A phenylalanine on a β-strand, surrounded largely by polar side chains, marks the site of interest on this target, a YceI family protein from Cryomorphaceae. The binder is a nanobody. All structures and binding effects described here come from computation, and none has been measured.

Target sequence: MKTILTTITAALIAVSTFAGNGDTEKTTHTVNTEKSTIFWTGKKVTGMHTGTLMLKDGTVTVKDGIPVEAMMTMNMTTIEVTDIQDAEMNGKLKGHLHSPDFFSTEENPEGVFKSTSFTPIEGAKDRMPNYTVKGMLTLKGITHEVEFPAFVAVRDNGIVANGKITIDRSKWDIKYGSSSFFEGLGDKVIYDDIDMNFVLSTK

Starting nanobody: QVQLQESGGGLVQAGGSLRLSCAASGSLSSLDVLGWYRQAPGKQRELVAVIYDEGSIYADSVKGRFTISRDNAKNTVYLQMDSLRPEDTAVYYCNAYKARDPTNTYWGQGTQVTVSS

Predicted starting complex, target first:
């Protein structure tokens, strides 16, 4: 009697078909890290610098064409400086950003964002932000809520999104040059706000 | 190697328009991030706009006034600059790089934009 092979095969097919119906209303899309980038901007009294930061992985989940969840892992070891042409000066700023003075990327190689809500923006125009996104951002092992407007488009072939997250680095204990931690810095102050303009595509 | 050359700068009155061009002597198709930066006297270079396959990013100070675009057939990146202000006076530089390898960045030599009041 081949009861195990025939019976199990028929039962597995029937169970698999039945068990999947409820969960098929949500679709989880994997981030395409080759087509997704974070552009960071940091300012100081005497100027500003810009660069890039890449995602390691992530997902965006939609239900009925509406985003309901996003999870992103940032590869903090990919922080680069893109506005400084001189290689020695570029390398000095890059090294500083990776050091314990800033992101301490050797000890903290990953940043994590986990969404908590997507709230539609009424009257959003085409290609303008259509959601207010809240979520929890973990940097240097420290977690805080962030809130930002984002454009999110759910297409037949995946999801594209862009937005700007402004963070106060002092909340993540990133102290160097901060007037929130030190007095008398004068023109050596590095502002606490860091802008992260993200562009994101899914597979 | 890619070499970048900006053009289209000049003197313009406030409220006027200019279109900057950045021509590449090599193929731009292998470089997926293209940008415009500017540097005013006594200031550090700052981001103006970036274009990539799925969109563009603008500095807050230029959003709504400037438009970045690319023409791959001509190996050229453009910056359309409308409603110019004296604060837009700077040398404008284009750059290009692969998103996955931003340490190999190509820069142009710059073009001067001067906006008179």
């Amino acid at each position: 009697m081949k009861t195990i092979l025939t019976t199990i095969t028929a039962a597995l097919i029937a169970v698999s078909t039945f068990a999947g119906n409820g969960d098929t209303e949500k679709t989880t899309h994997t981030v395409n890290t080759e087509k997704s980038t974070i552009f960071w901007t940091g300012k100081k009294v005497t100027g500003m610098h810009t660069g890039t930061l890449m995602l390691k992985d992530g997902t965006v989940t939609v239900k009925d064409g509406i985003p309901v969840e996003a999870m992103m892992t940032m590869n903090m070891t990919t922080i680069e400086v893109t506005d400084i042409q001189d290689a020695e000066m570029n390398g000095k700023l890059k090294g500083h950003l990776h050091s314990p003075d800033f992101f301490s990327t050797e000890e903290n190689p990953e940043g994590v964002f986990k969404s908590t809500s997507f709230t539609p923006i009424e009257g959003a125009k085409d290609r303008m932000p259509n959601y207010t996104v809240k979520g929890m951002l973990t940097l240097k092992g420290i977690t805080h809520e962030v809130e930002f407007p984002a454009f999110v488009a759910v297409r037949d072939n995946g999801i594209v999104a862009n937005g700007k997250i402004t963070i106060d680095r002092s909340k993540w204990d990133i102290k160097y040059g901060s007037s929130s931690f030190f007095e008398g810095l004068g023109d050596k102050v590095i502002y606490d706000d860091i802008d992260m303009n993200f562009v994101l595509s899914t597979k | 190697q890619v070499q970048l050359q900006e053009s289209g700068g000049g003197l313009v009155q406030a409220g006027g328009s200019l279109r900057l061009s950045c021509a590449a002597s090599g193929s731009l198709s292998s470089l997926d991030v293209l940008g415009w930066y500017r540097q005013a006297p006594g200031k550090q270079r700052e981001l103006v706009a970036v274009i990539y396959d799925e969109g563009s990013i603008y500095a807050d100070s230029v959003k709504g006034r400037f438009t970045i675009s690319r023409d791959n057939a001509k190996n050229t990146v453009y910056l359309q600059m409308d409603s110019l202000r004296p604060e837009d006076t700077a040398v404008y530089y284009c750059n290009a790089y692969k998103a996955r390898d931003p340490t190999n960045t190509y820069w142009g030599q710059g073009t001067q934009v001067t906006v008179s009041s």

Residues are numbered sequentially along each chain, without an antibody numbering scheme. At the outset, the nanobody's V33, V50 and I57 gather around that phenylalanine, target F39, while CDR3 reaches from target E34 to T82. Each candidate is made from the running best and compared with it, beginning with the starting nanobody.

Y97N, in CDR3, is expected to hurt badly. The tyrosine lies against target T52 and T82, and with asparagine the complex cannot be modelled reliably. A small polar amide is probably a poor substitute for a broad ring over these threonines.

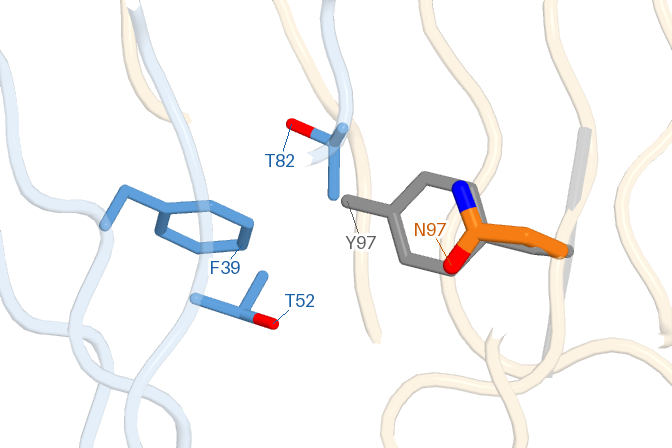
Y97N near target F39, T52 and T82, with the old side chain gray, the new one orange and target residues blue. Only one of the repeated predictions is pictured each time, with dashes for its possible hydrogen bonds; a bond that most other predictions lack is treated as absent in the text.

With V33I, in CDR1, predicted affinity is much lower. Valine touches target F39, whereas the isoleucine variant has no dependable placement. The change preserves hydrophobicity and adds just one carbon, which suggests there is little spare room.

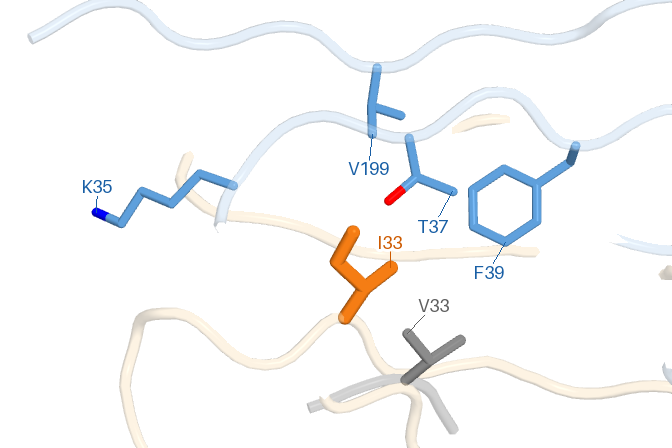
V33I beside target K35, T37, F39 and V199.

E54Y, in CDR2, is also expected to hurt greatly. The glutamate only grazes target V160 and S201, yet tyrosine leaves the binding geometry uncertain. Such faint contacts do not explain so large a loss.

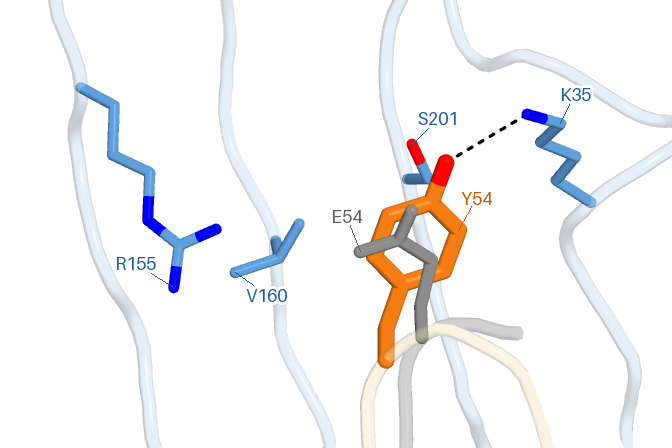
E54Y with target K35, R155, V160 and S201.

The candidate V33T/Y52M/T103G has far lower predicted affinity. It alters the side chains touching target F39, V199 and E80, respectively, and yields no trustworthy complex. A polar hydroxyl beside the target's phenylalanine may be unwelcome, but the three changes cannot be judged separately here.

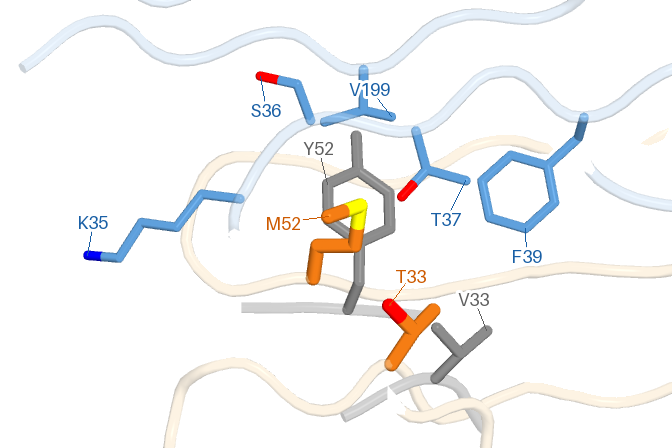
Y52M and V33T among target K35, S36, T37, F39 and V199.

R100V, in CDR3, is expected to hurt severely. Arginine hydrogen-bonds to the backbone of target T33 and rests against target E34 and M54. The valine variant finds no convincing position, plausibly because it lacks both the reach and the positive charge that suit this acidic spot.

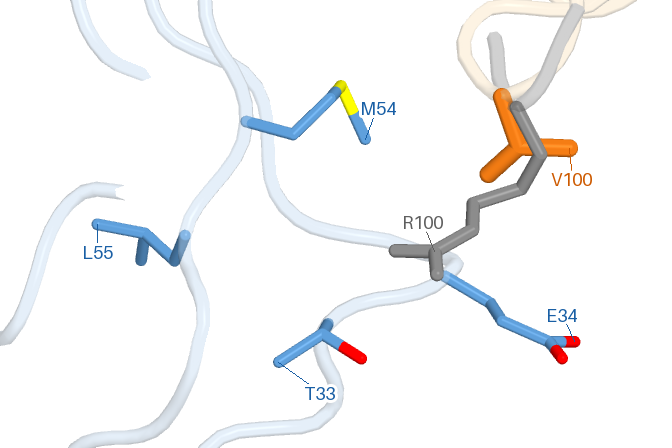
R100V near target T33, E34, M54 and L55.

Predicted affinity is lower for P102N. This CDR3 proline leans on target E80, and asparagine leaves the nanobody's placement in doubt. Proline restricts the backbone, so it may help shape the loop as well as supply a contact. None of these candidates is carried forward.

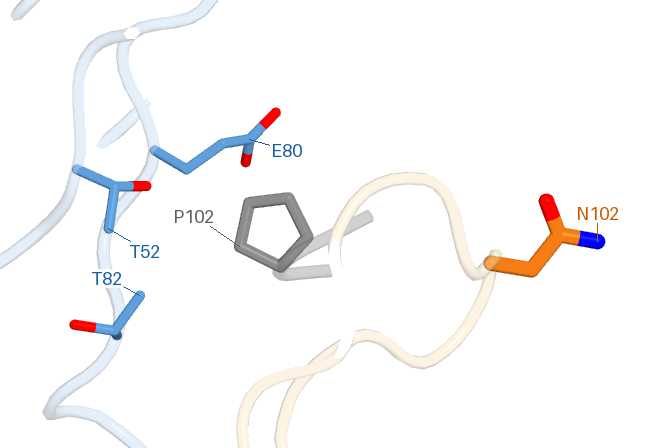
P102N near target T52, E80 and T82, with the variant laid onto the earlier design's pose.

Y52M/Y97F/A99R is expected to help greatly and becomes the running best. In CDR2, M52 keeps the tyrosine's contact with target V199 and also reaches F39. F97 still covers target T52 and T82, so that packing needs no hydroxyl. In CDR3, A99 only brushed target T37 and M54, but R99 lies along E34, K35 and M54 and hydrogen-bonds to T37 and the E34 backbone.

Elsewhere, framework Y37 gains a hydrogen bond to target T82, while R100 loses its bond to the target T33 backbone. Arginine's long arm and polar tip look well suited to this patch, though the credit belongs to the three changes together.

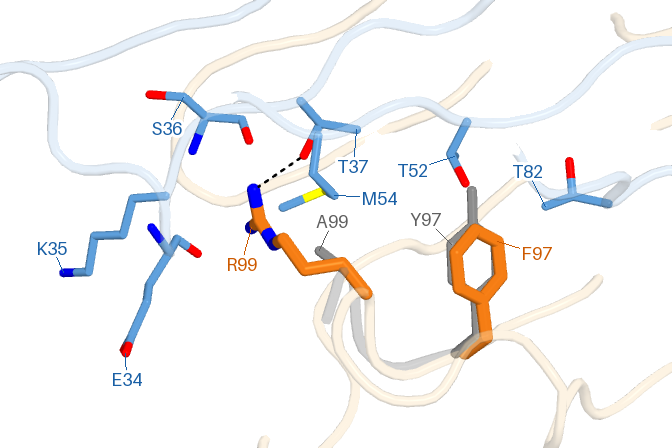
A99R and Y97F with target E34, K35, S36, T37, T52, M54 and T82.

F97L is expected to hurt and is set aside. Leucine keeps the contact with target T82 but loses T52, and new contacts from the nanobody's E54 and R99 do not compensate. Together with the asparagine result, this suggests that position 97 prefers an aromatic ring, with hydrophobicity alone being insufficient.

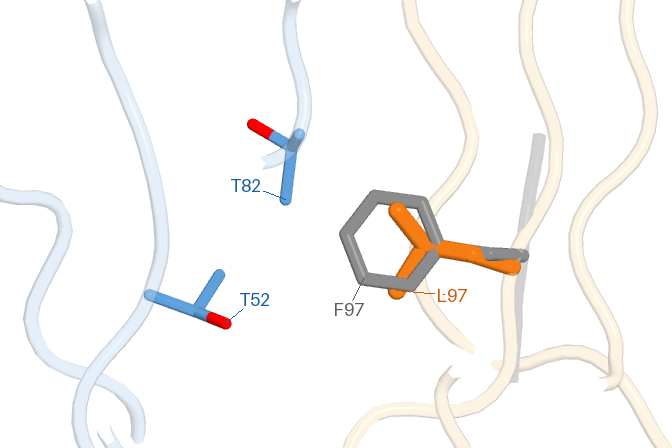
F97L next to target T52 and T82.

R100K leaves predicted affinity about the same, so arginine stays. In the running best, R100 packs against target E34 and forms a salt bridge with it, and lysine does both. Given the valine result, the position seems to need a long, positively charged side chain, and either will serve.

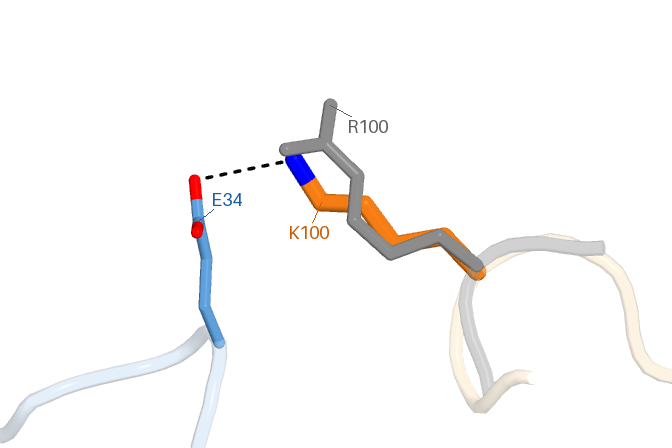
R100K and target E34.

With T105G, predicted affinity is higher, making this the running best. Neither threonine nor glycine holds a lasting contact with the target from this CDR3 position. The nanobody's P102 gains contact with target T82, while R99 loses contacts with target E34 and K35. Glycine may let the loop settle differently, but the contacts offer no clear explanation.

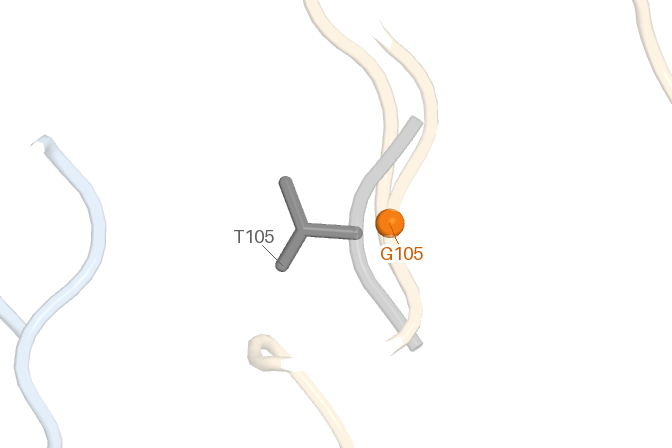
T105G, with no target residue close enough to be drawn.

E54D/F97Y/T103G is expected to make little difference and is not kept. The nanobody's E54 touches target K35, whereas the shorter D54 meets target V160 and S201, hydrogen-bonding to the serine. Y97 touches target T82 but not T52, and G103 gives up only marginal contacts around target E80. Gains and losses may cancel, but losing the T52 contact evidently need not be costly when the ring remains.

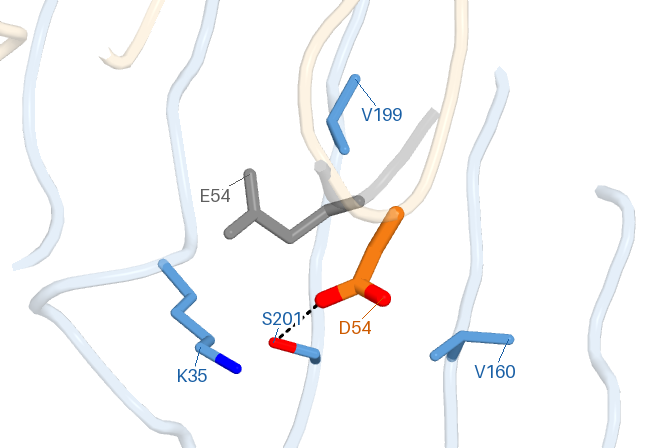
E54D with target K35, V160, V199 and S201.

G55Y, in CDR2, is expected to help and becomes the running best. Glycine scarcely reaches target V199. Tyrosine spreads across target N162, G163, N197 and V199, hydrogen-bonding to N197 and the G163 backbone. A flat ring with a polar tip plausibly suits these strands, covering their surface while pairing with their polar groups.

The framework contacts shift too. The nanobody's L47 now packs against target F39 and M48, its Y37 switches hydrogen-bond partner from target T82 to T50, and its Q44 loses a bond to target H49.

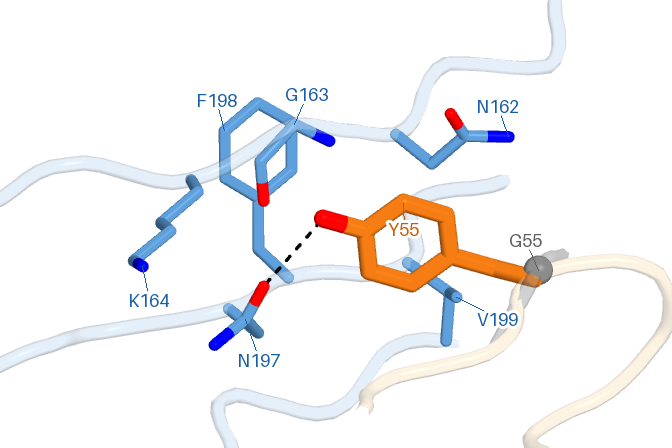
G55Y against target N162, G163, K164, N197, F198 and V199, with the old binder laid onto the new pose.

For Y55R/R100K/T103K, predicted affinity is lower. R55 hydrogen-bonds to target N162 and the backbones of A161 and L200, but abandons G163 and N197. K100 retains the salt bridge to target E34, while K103 loses threonine's contact with target E80. The recently gained framework contacts of L47 and Y37 also disappear. Since R100K alone was neutral earlier, the other two changes are the likelier causes.

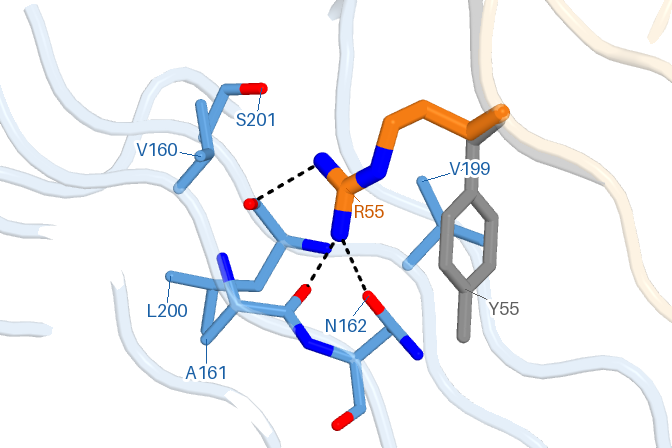
Y55R near target V160, A161, N162, V199, L200 and S201, with the old binder laid onto the new pose.

I57V, in CDR2, is expected to hurt substantially. Valine still touches target F39 and N197, as isoleucine does, but L47 loses target F39 and M48, and Y37 returns from target T50 to T82. Isoleucine's extra carbon may support a snug fit around the phenylalanine, and a new salt bridge from the nanobody's E54 to target R155 does not make up the loss.

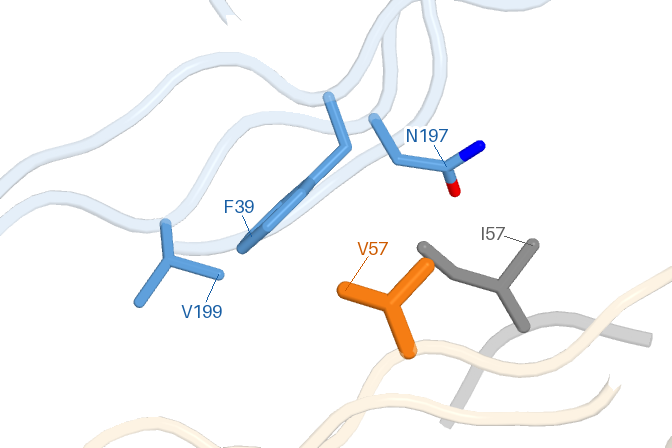
I57V beside target F39, N197 and V199.

D53N gives much lower predicted affinity. This CDR2 aspartate only skims target K35 and V199, and asparagine skims K35 alone. The same L47 and Y37 contacts vanish. The negative charge may favor the nearby target lysine or stabilize the loop, but the direct contacts are too slight to settle the matter.

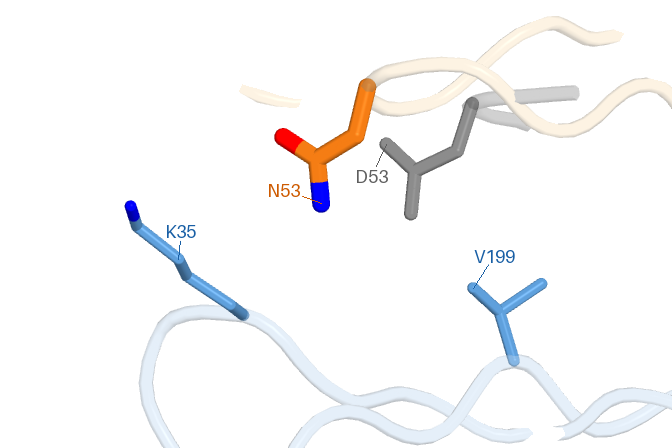
D53N near target K35 and V199.

D53N/Y55R/F97Y is expected to hurt, leaving the running best unchanged. N53 hydrogen-bonds to target S201, and Y97 covers target T52 and T82 as phenylalanine does. R55 touches target F151, V160, N162 and V199 and hydrogen-bonds to N162 and the A161 backbone, but it leaves G163 and N197 and approaches the like charge of target R155. The L47 contacts and Y37's bond to target T50 are lost again. The drop is smaller than for D53N alone, so these effects do not appear simply to add up.

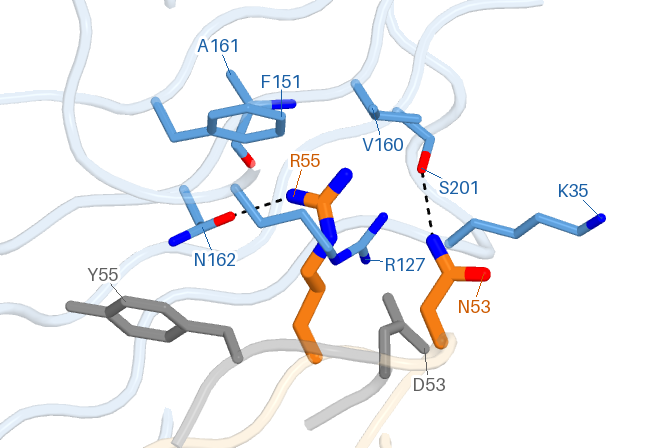
Y55R and D53N among target K35, R127, F151, V160, A161, N162 and S201.

The best design overall carries Y52M/G55Y/Y97F/A99R/T105G. Its interface is modelled with confidence, and its predicted affinity is much higher than that of the starting nanobody.

Final nanobody: QVQLQESGGGLVQAGGSLRLSCAASGSLSSLDVLGWYRQAPGKQRELVAVIMDEYSIYADSVKGRFTISRDNAKNTVYLQMDSLRPEDTAVYYCNAFKRRDPTNGYWGQGTQVTVSS

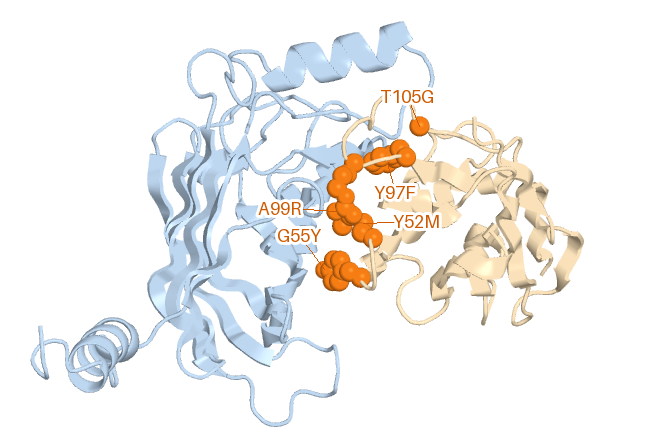
The whole final complex, with the target pale blue, the binder pale orange and the side chains that differ from the start shown as orange spheres.

For this target, the predictions favor closely fitted hydrophobic side chains around its F39, supplied by the nanobody's V33, L47, V50, M52 and I57. They favor tyrosine at 55 over target N162, G163, N197 and V199, and an aromatic ring at 97 by target T52 and T82. Near target E34 to T37, they favor arginine or lysine at 100 and arginine at 99, though the latter was introduced only in combination. Proline at 102, glycine at 105 and aspartate at 53 are also preferred, perhaps for loop shape.

The predictions argue against enlarging V33, trimming I57, removing the ring at 97, neutralizing D53, or placing tyrosine at 54, valine at 100 or asparagine at 102. Even changes that look conservative, or that sit at the edge of the interface, can carry a large predicted cost.